Scientist: The target is a bacterial HicB family protein: MRYKGYTGVVELDEGQGVLFGRVAGLRDVITFQGASVAEAVRAFHESVDDYLDFCASRGEPPQKAYSGRLVVRIDPRLHGELAVRAEASRMSLNALIEKSLETAVRPPAAESPPPPAVKSRPRTKRATR

The starting minibinder is: GGIHLRMTEDDDGNATVRIVWDDGRQRLDLEVPLPASLSLAEEQAEVSRQARAAVEALGNEDLLERVMALIEYFFRVVAASQ

Computed backbone of the complex, before any changes:
């Protein structure tokens, strides 16, 4: 679930019959609980609002959720091989890297209709940095 | 009523945990300061101790169970991120 640019991840605790959740992508840790989906959604919204109010009260910018931007350092030979392969395949370096990383995070035996616009296997053109 | 719990650090590395619940009739709004010297286990024990006292003062047995469960979940999330 999403609210004001933040993502909430929830899970069911069958033993207690509640939903536990957390706000993903922050160094600070924010969690919440609801006894129903509606209650969990409200708790998520309140937790984000509380965090934003806290940051404002301290004059500090709030941490942002995952932006899709990261900086990595890789072997220069691998970098060159990726660049050559991207050019040969007529795709950006970013697109090739993202495609490669999707296989690393894909659940084993994930079944998708061929080749669907399913979120787990997008082929996208990305603007260069 | 849902419950939410936030932990933030100040510039000196000291943390504060805030626990909030409000059902329109009663409200829990607890802040627990955690010195930077505490271990994770000591932090969990202190948060649990203060939360139990605050909820018992409200006289709400059902809330106590939910708050303690959320604290346990919270510290599992913190431990997994270390």
């Amino acid at each position: 679930m999403r609210y004001k640019g933040y993502t909430g991840v929830v899970e069911l605790d069958e033993g207690q019959g509640v939903l536990f959740g957390r706000v993903a992508g922050l160094r600070d840790v924010i969690t919440f609980q609801g006894a129903s989906v509606a209650e969990a959604v409200r708790a998520f919204h309140e937790s984000v609002d509380d965090y934003l109010d806290f940051c404002a009260s301290r004059g500090e910018p709030p941490q942002k959720a995952y932006s899709g931007r990261l900086v990595v350092r890789i072997d220069p030979r691998l970098h060159g091989e990726l660049a050559v392969r991207a050019e040969a395949s007529r795709m950006s370096l970013n697109a090739l890297i993202e495609k490669s990383l999707e296989t690393a995070v894909r659940p084993p035996a994930a079944e998708s209709p061929p080749p669907p616009a399913v979120k787990s296997r997008p082929r996208t053109k990305r603007a260069t940095r | 009523g849902g419950i939410h719990l936030r932990m933030t650090e100040d510039d000196d590395g000291n943390a504060t945990v805030r626990i909030v619940w409000d059902d329109g009739r009663q409200r829990l709004d607890l802040e627990v300061p955690l010195p930077a010297s505490l271990s994770l286990a000591e932090e969990q024990a202190e948060v649990s101790r203060q939360a139990r006292a605050a909820v018992e003062a409200l006289g709400n047995e059902d809330l106590l169970e939910r708050v303690m469960a959320l604290i346990e979940y919270f510290f599992r999330v913190v431990a997994a991120s270390q």

Colleague: All structures and binding outcomes here are computed predictions, with no measurements behind them.

Scientist: Is the binder mutation M7W predicted to improve binding, or is it a liability?

Colleague: It's a predicted liability, so M7 stays. In the binder's first strand, either residue forms a backbone hydrogen bond with target V29. Tryptophan adds contacts with target V29 and K125, but the pose shifts, suggesting that its bulk is awkward to accommodate.

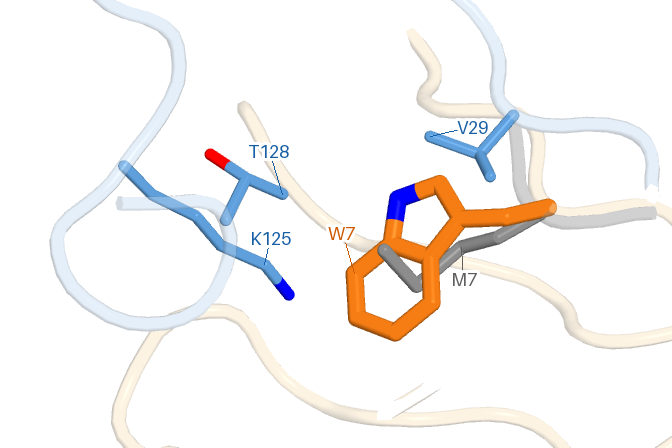
M7W near target V29, K125 and T128, with the old binder laid onto the new pose, the old side chain gray, the new orange and target residues blue. Each close-up shows one of several predicted models, with close polar atoms joined by dashes; the discussion ignores those that don't recur across predictions.

Scientist: What is the expected affinity change for Y73I with F74L?

Colleague: A large decrease. In the parent's second helix, Y73 lies against target E11, F20, G21 and T31, while F74 covers target V29 and T31. The variant cannot be placed reliably. Smaller aliphatic side chains may cover this surface poorly, but neither mutation can be blamed alone.

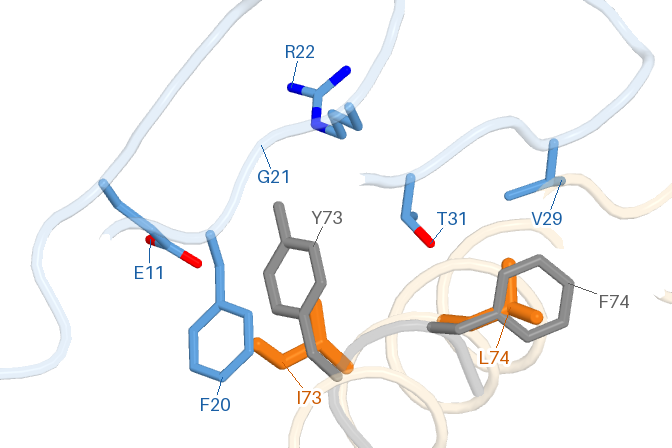
Y73I and F74L laid onto the parent's pose, near target E11, F20, V29 and T31.

Scientist: Does the F74H variant lose affinity for the target?

Colleague: Yes, predicted affinity falls sharply, and the parent stays. Histidine keeps phenylalanine's contact with target V29 but loses T31, and the binder sits differently. In this parent, the more polar ring may lack a partner to offset the lost hydrophobic contact.

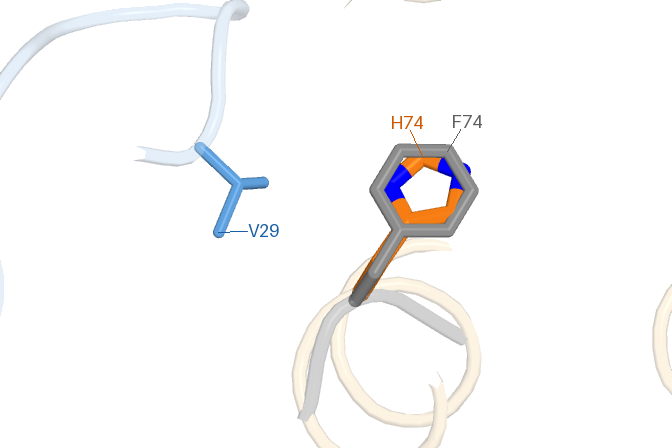
F74H beside target V29, with the old binder laid onto the new pose.

Scientist: Should H4Y go into the affinity-maturation round?

Colleague: Yes; it is predicted to boost binding, and the variant becomes the parent. Both rings at this first-strand position touch target F32, E46, S47 and D50. The larger tyrosine may better fill this spot between the target's strand and helix. Binder V77 also gains contact with target T31.

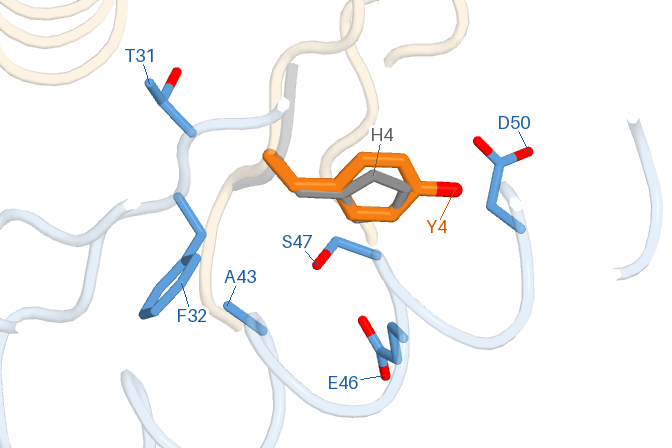
H4Y among target F32, E46, S47 and D50.

Scientist: Is M7Q with E9I predicted to improve on the parent?

Colleague: No, it's roughly equal, so neither is kept. Glutamine preserves the backbone bond to target V29, which needs no particular side chain, and binder position 9 only grazes target D28 either way. The pose shifts and binder R6 settles against target D50, without evident benefit.

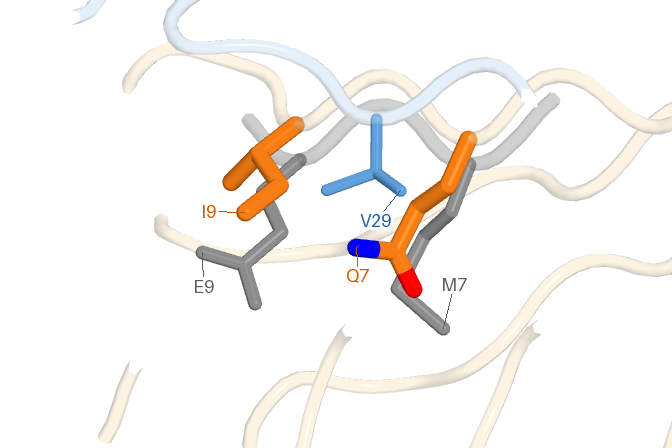
M7Q and E9I, with target V29.

Scientist: Does L5I with S37E improve binding, or is it a liability?

Colleague: It improves predicted binding, and both carry forward. Binder position 5 keeps its backbone bond to target T31, while loop position 37 has no lasting target contact before or after. Binder V77 gains contact with target V29, and binder L70 loses target T31. Beta-branched isoleucine may stabilize the strand, but the contacts don't explain the gain or say which mutation supplies it.

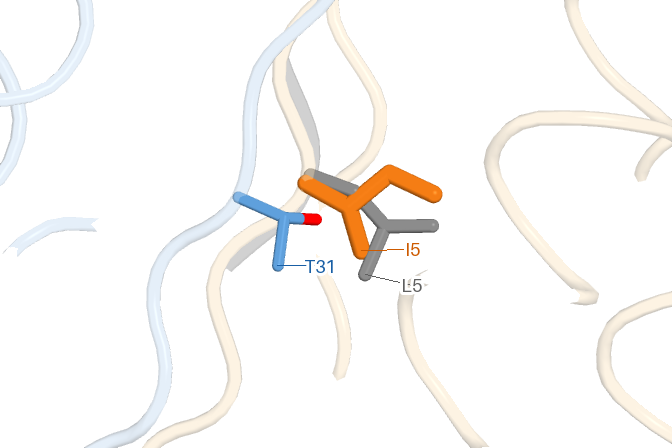
L5I beside target T31.

Scientist: What affinity change is expected from I3F with A15G?

Colleague: A decrease, so both are dropped. Phenylalanine retains the backbone bond to target Q33 and also leans against that residue, while binder G2 gains a hydrogen bond to target E46. In the binder's second strand, position 15 loses a faint contact with target R126. Glycine may loosen that strand, though this trial doesn't separate the two effects.

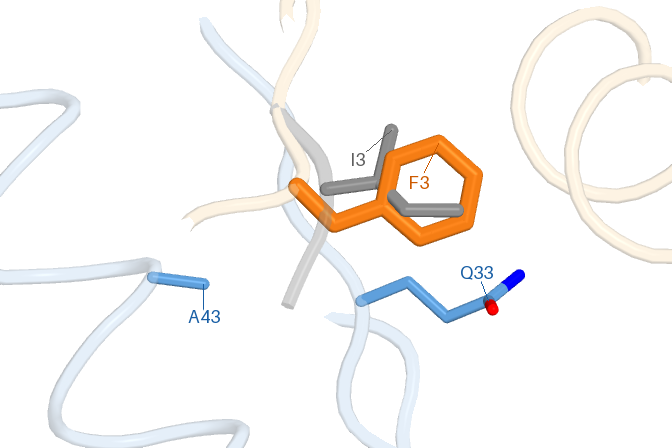
I3F near target Q33 and A43.

Scientist: Does the variant with Y4N and R6F lose affinity?

Colleague: Yes, it's predicted to, and the parent stays. Asparagine touches target S47 and hydrogen-bonds to D50, but gives up F32 and E46. Phenylalanine keeps arginine's contacts with target I30, Y51 and F54, yet cannot replace its salt bridge to D50. Binder R18 loses its bridge to that aspartate too. Lost charge pairing and the smaller side chain at position 4 could both contribute.

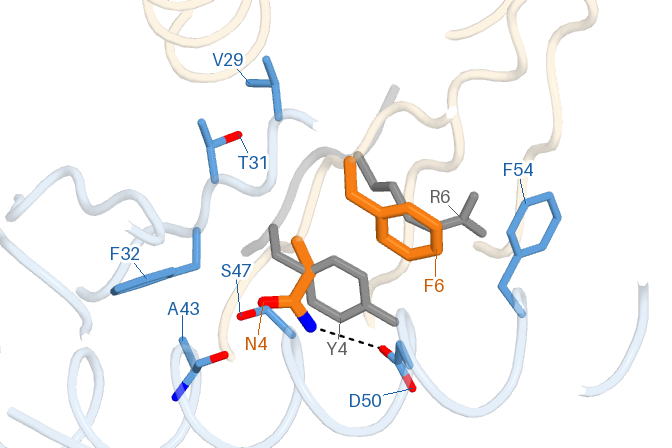
Y4N and R6F near target F32, S47, D50 and F54.

Scientist: Should Y4H on its own go into the maturation round?

Colleague: No; it's predicted to undermine binding, so Y4 stays. Histidine reaches the same target residues, F32, E46, S47 and D50. This mirrors the earlier H4Y trial and again suggests that tyrosine fits those neighbors more snugly.

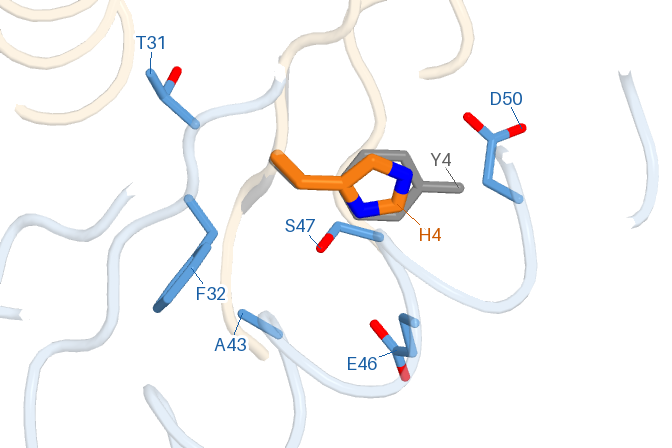
Y4H among target F32, E46, S47 and D50.

Scientist: Is Y4H together with F74H predicted to improve on the parent?

Colleague: Yes, it's an improvement, and this becomes the parent. Binder position 4 loses contact with target D50. Binder H74, however, keeps phenylalanine's contacts with target V29 and T31 and adds a hydrogen bond to T31, which binder L70 touches again.

Since Y4H alone is unfavorable in the same parent, the gain points to F74H. The earlier F74H variant, which fares so poorly, differs from this one only in lacking L5I and S37E. One or both may help position histidine where its polar ring finds a partner.

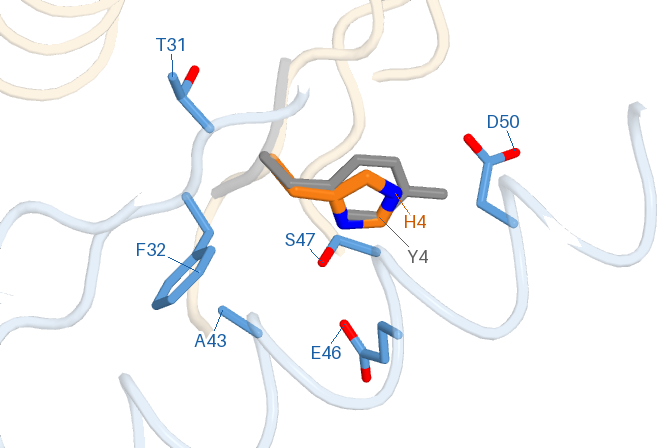
Y4H with target T31, F32, E46, S47 and D50.

Scientist: Does I3M improve binding, or is it a liability?

Colleague: Neither; it's neutral in the prediction, so I3 stays. Methionine keeps the backbone bond to target Q33 and rests against that residue too, while binder G1 loses its hydrogen bond to target E39. These small changes may cancel.

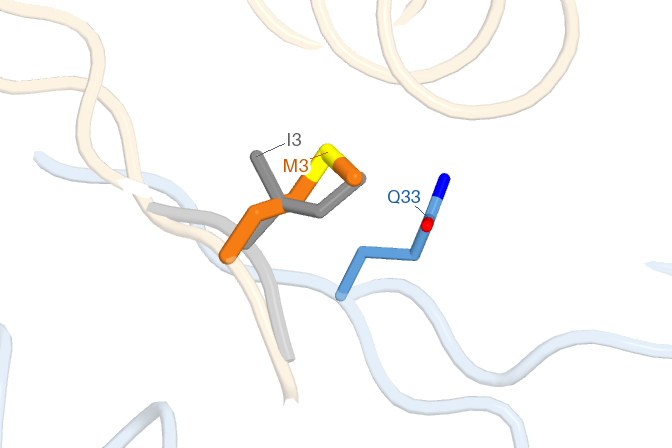
I3M beside target Q33.

Scientist: What is the expected affinity change for L70M?

Colleague: None to speak of, and L70 stays. From the second helix, both side chains reach target F20, T31, F32 and Q33, so similarly sized hydrophobic residues seem interchangeable here. Binder I3 gains contact with target Q33 as binder A69 loses target F20.

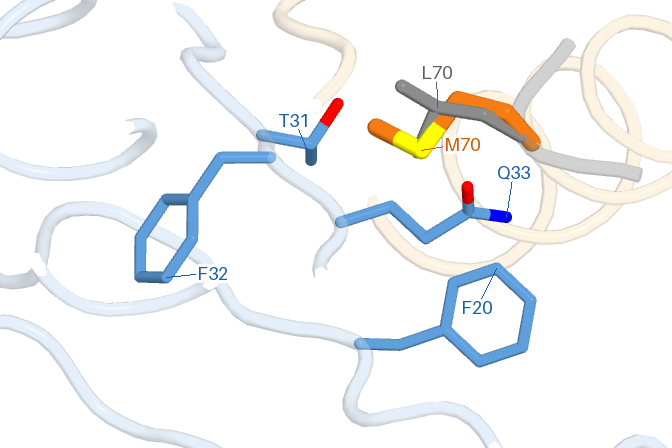
L70M against target F20, T31, F32 and Q33.

Scientist: Does I5V with L70K cost affinity?

Colleague: Yes, modelled affinity drops, so neither is kept. Valine preserves the backbone bond to target T31. Lysine keeps leucine's neighbors and even hydrogen-bonds to target T31, but binder R66 loses its backbone hydrogen bond to target Q33, and binder A69 leaves target F20. Placing a charge beside aromatic rings may be costly, although the smaller valine could also matter.

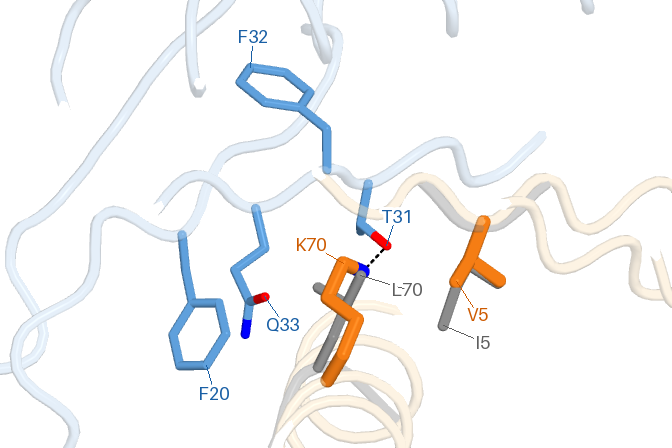
I5V and L70K near target F20, T31, F32 and Q33.

Scientist: Should G1S with H4T go into the maturation round?

Colleague: It's optional; predicted binding is about the same, and the parent stays. Serine keeps glycine's backbone hydrogen bond to target E39. Threonine holds on to target S47 and trades F32 and E46 for A43, apparently an even exchange.

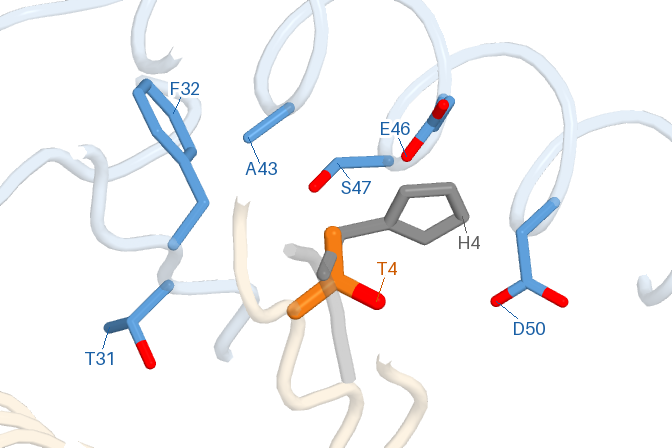
H4T near target F32, A43, E46 and S47.

Scientist: Is H4Y with A69M predicted to be an improvement?

Colleague: No, a large step backward. In the parent, H4 touches target F32, E46 and S47, and A69 touches target F20, but the variant has no dependable pose. Tyrosine's earlier benefit makes crowding by methionine a plausible cause. Still, neither mutation is tried alone in this parent, and Y4 might be incompatible with binder H74.

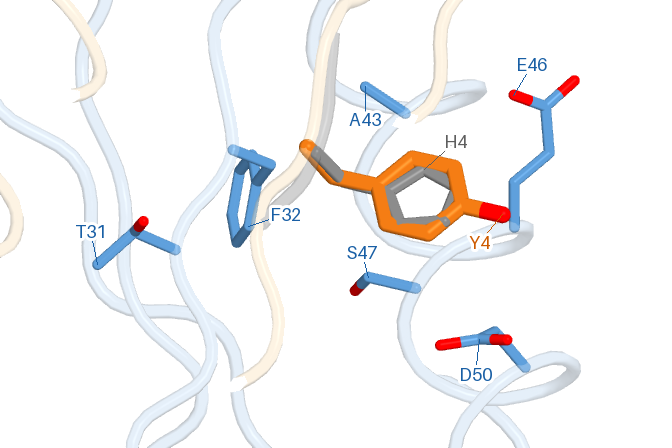
H4Y laid onto the parent's pose, near target F32, E46, S47 and D50.

Scientist: Does H4T alone help binding, or is it a liability?

Colleague: Neither; it's predicted to be neutral, so H4 stays. Threonine again swaps target F32 and E46 for A43 while keeping S47, and binder I3 and R66 settle against target Q33. A ring at position 4 seems dispensable in this parent.

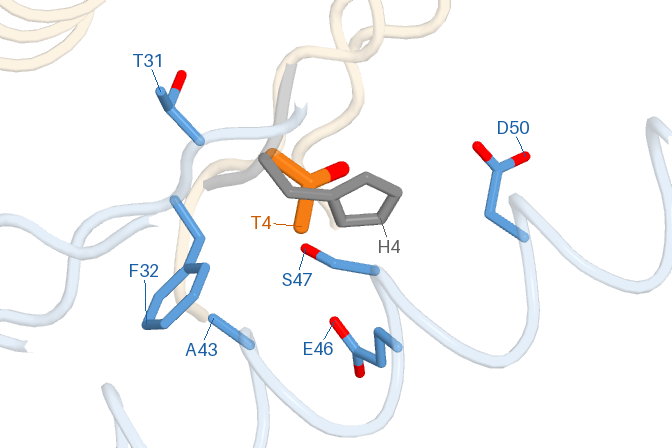
H4T among target F32, A43, E46 and S47.

Scientist: What affinity change is expected for L70F with Y73E?

Colleague: Hardly any, so the parent stays. Phenylalanine keeps leucine's contacts. Glutamate retains target F20, loses E11, G21 and T31, and sits near the like charge of target D13. Binder V77 gains target F20 as binder A69 loses it, and binder R66 loses its backbone bond to target Q33. The larger ring at position 70 might compensate, but this trial cannot establish that.

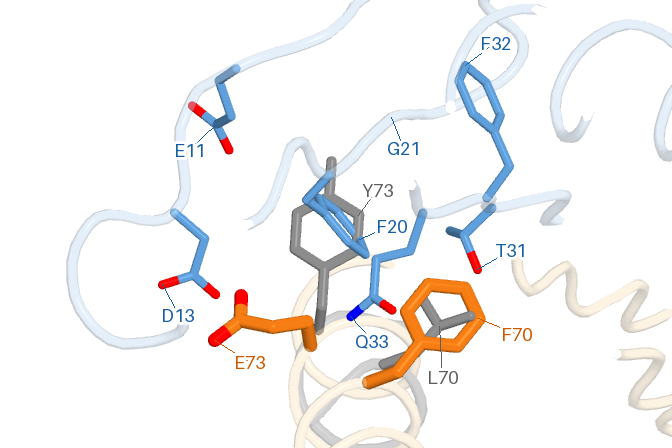
L70F and Y73E near target E11, D13, F20, T31 and Q33.

Scientist: Which design ranks best overall?

Colleague: The one carrying L5I, S37E and F74H, which has a confidently modelled interface and is predicted to bind far better than the start: GGIHIRMTEDDDGNATVRIVWDDGRQRLDLEVPLPAELSLAEEQAEVSRQARAAVEALGNEDLLERVMALIEYHFRVVAASQ

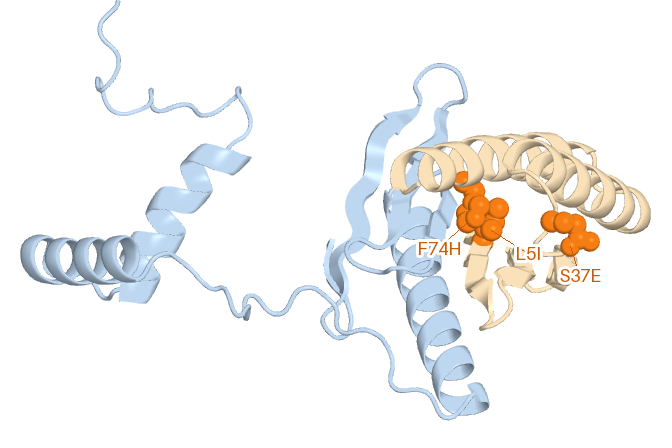
The whole final complex, target pale blue and binder pale orange, with the L5I, S37E and F74H side chains as orange spheres.

Scientist: What does this target want from a binder?

Colleague: The predictions favor a strand whose positions 3, 5 and 7 pair through the backbone with target Q33, T31 and V29. Isoleucine suits 3 and 5, and methionine or glutamine suits 7. At binder position 4, tyrosine beats histidine alongside F74, while histidine and threonine serve equally alongside H74. Binder R6 and R18 supply positive charge for target D50, with R6 also lying against target I30, Y51 and F54.

On the binder's second helix, they favor a largely hydrophobic face over target F20, V29 and T31: alanine at 69, leucine or methionine at 70, and valines at 77 and 78. Y73 makes broad contact, though glutamate is tolerated there alongside F70. Histidine is favored at 74 when it can hydrogen-bond to target T31, seen here only with binder I5 and E37.

The predictions disfavor tryptophan at 7, and F74H in the unaltered start. With less certainty, because these mutations come in pairs, they also argue against losing the arginine at 6, putting glycine in the second strand, enlarging 69, placing lysine at 70, or making both 73 and 74 aliphatic.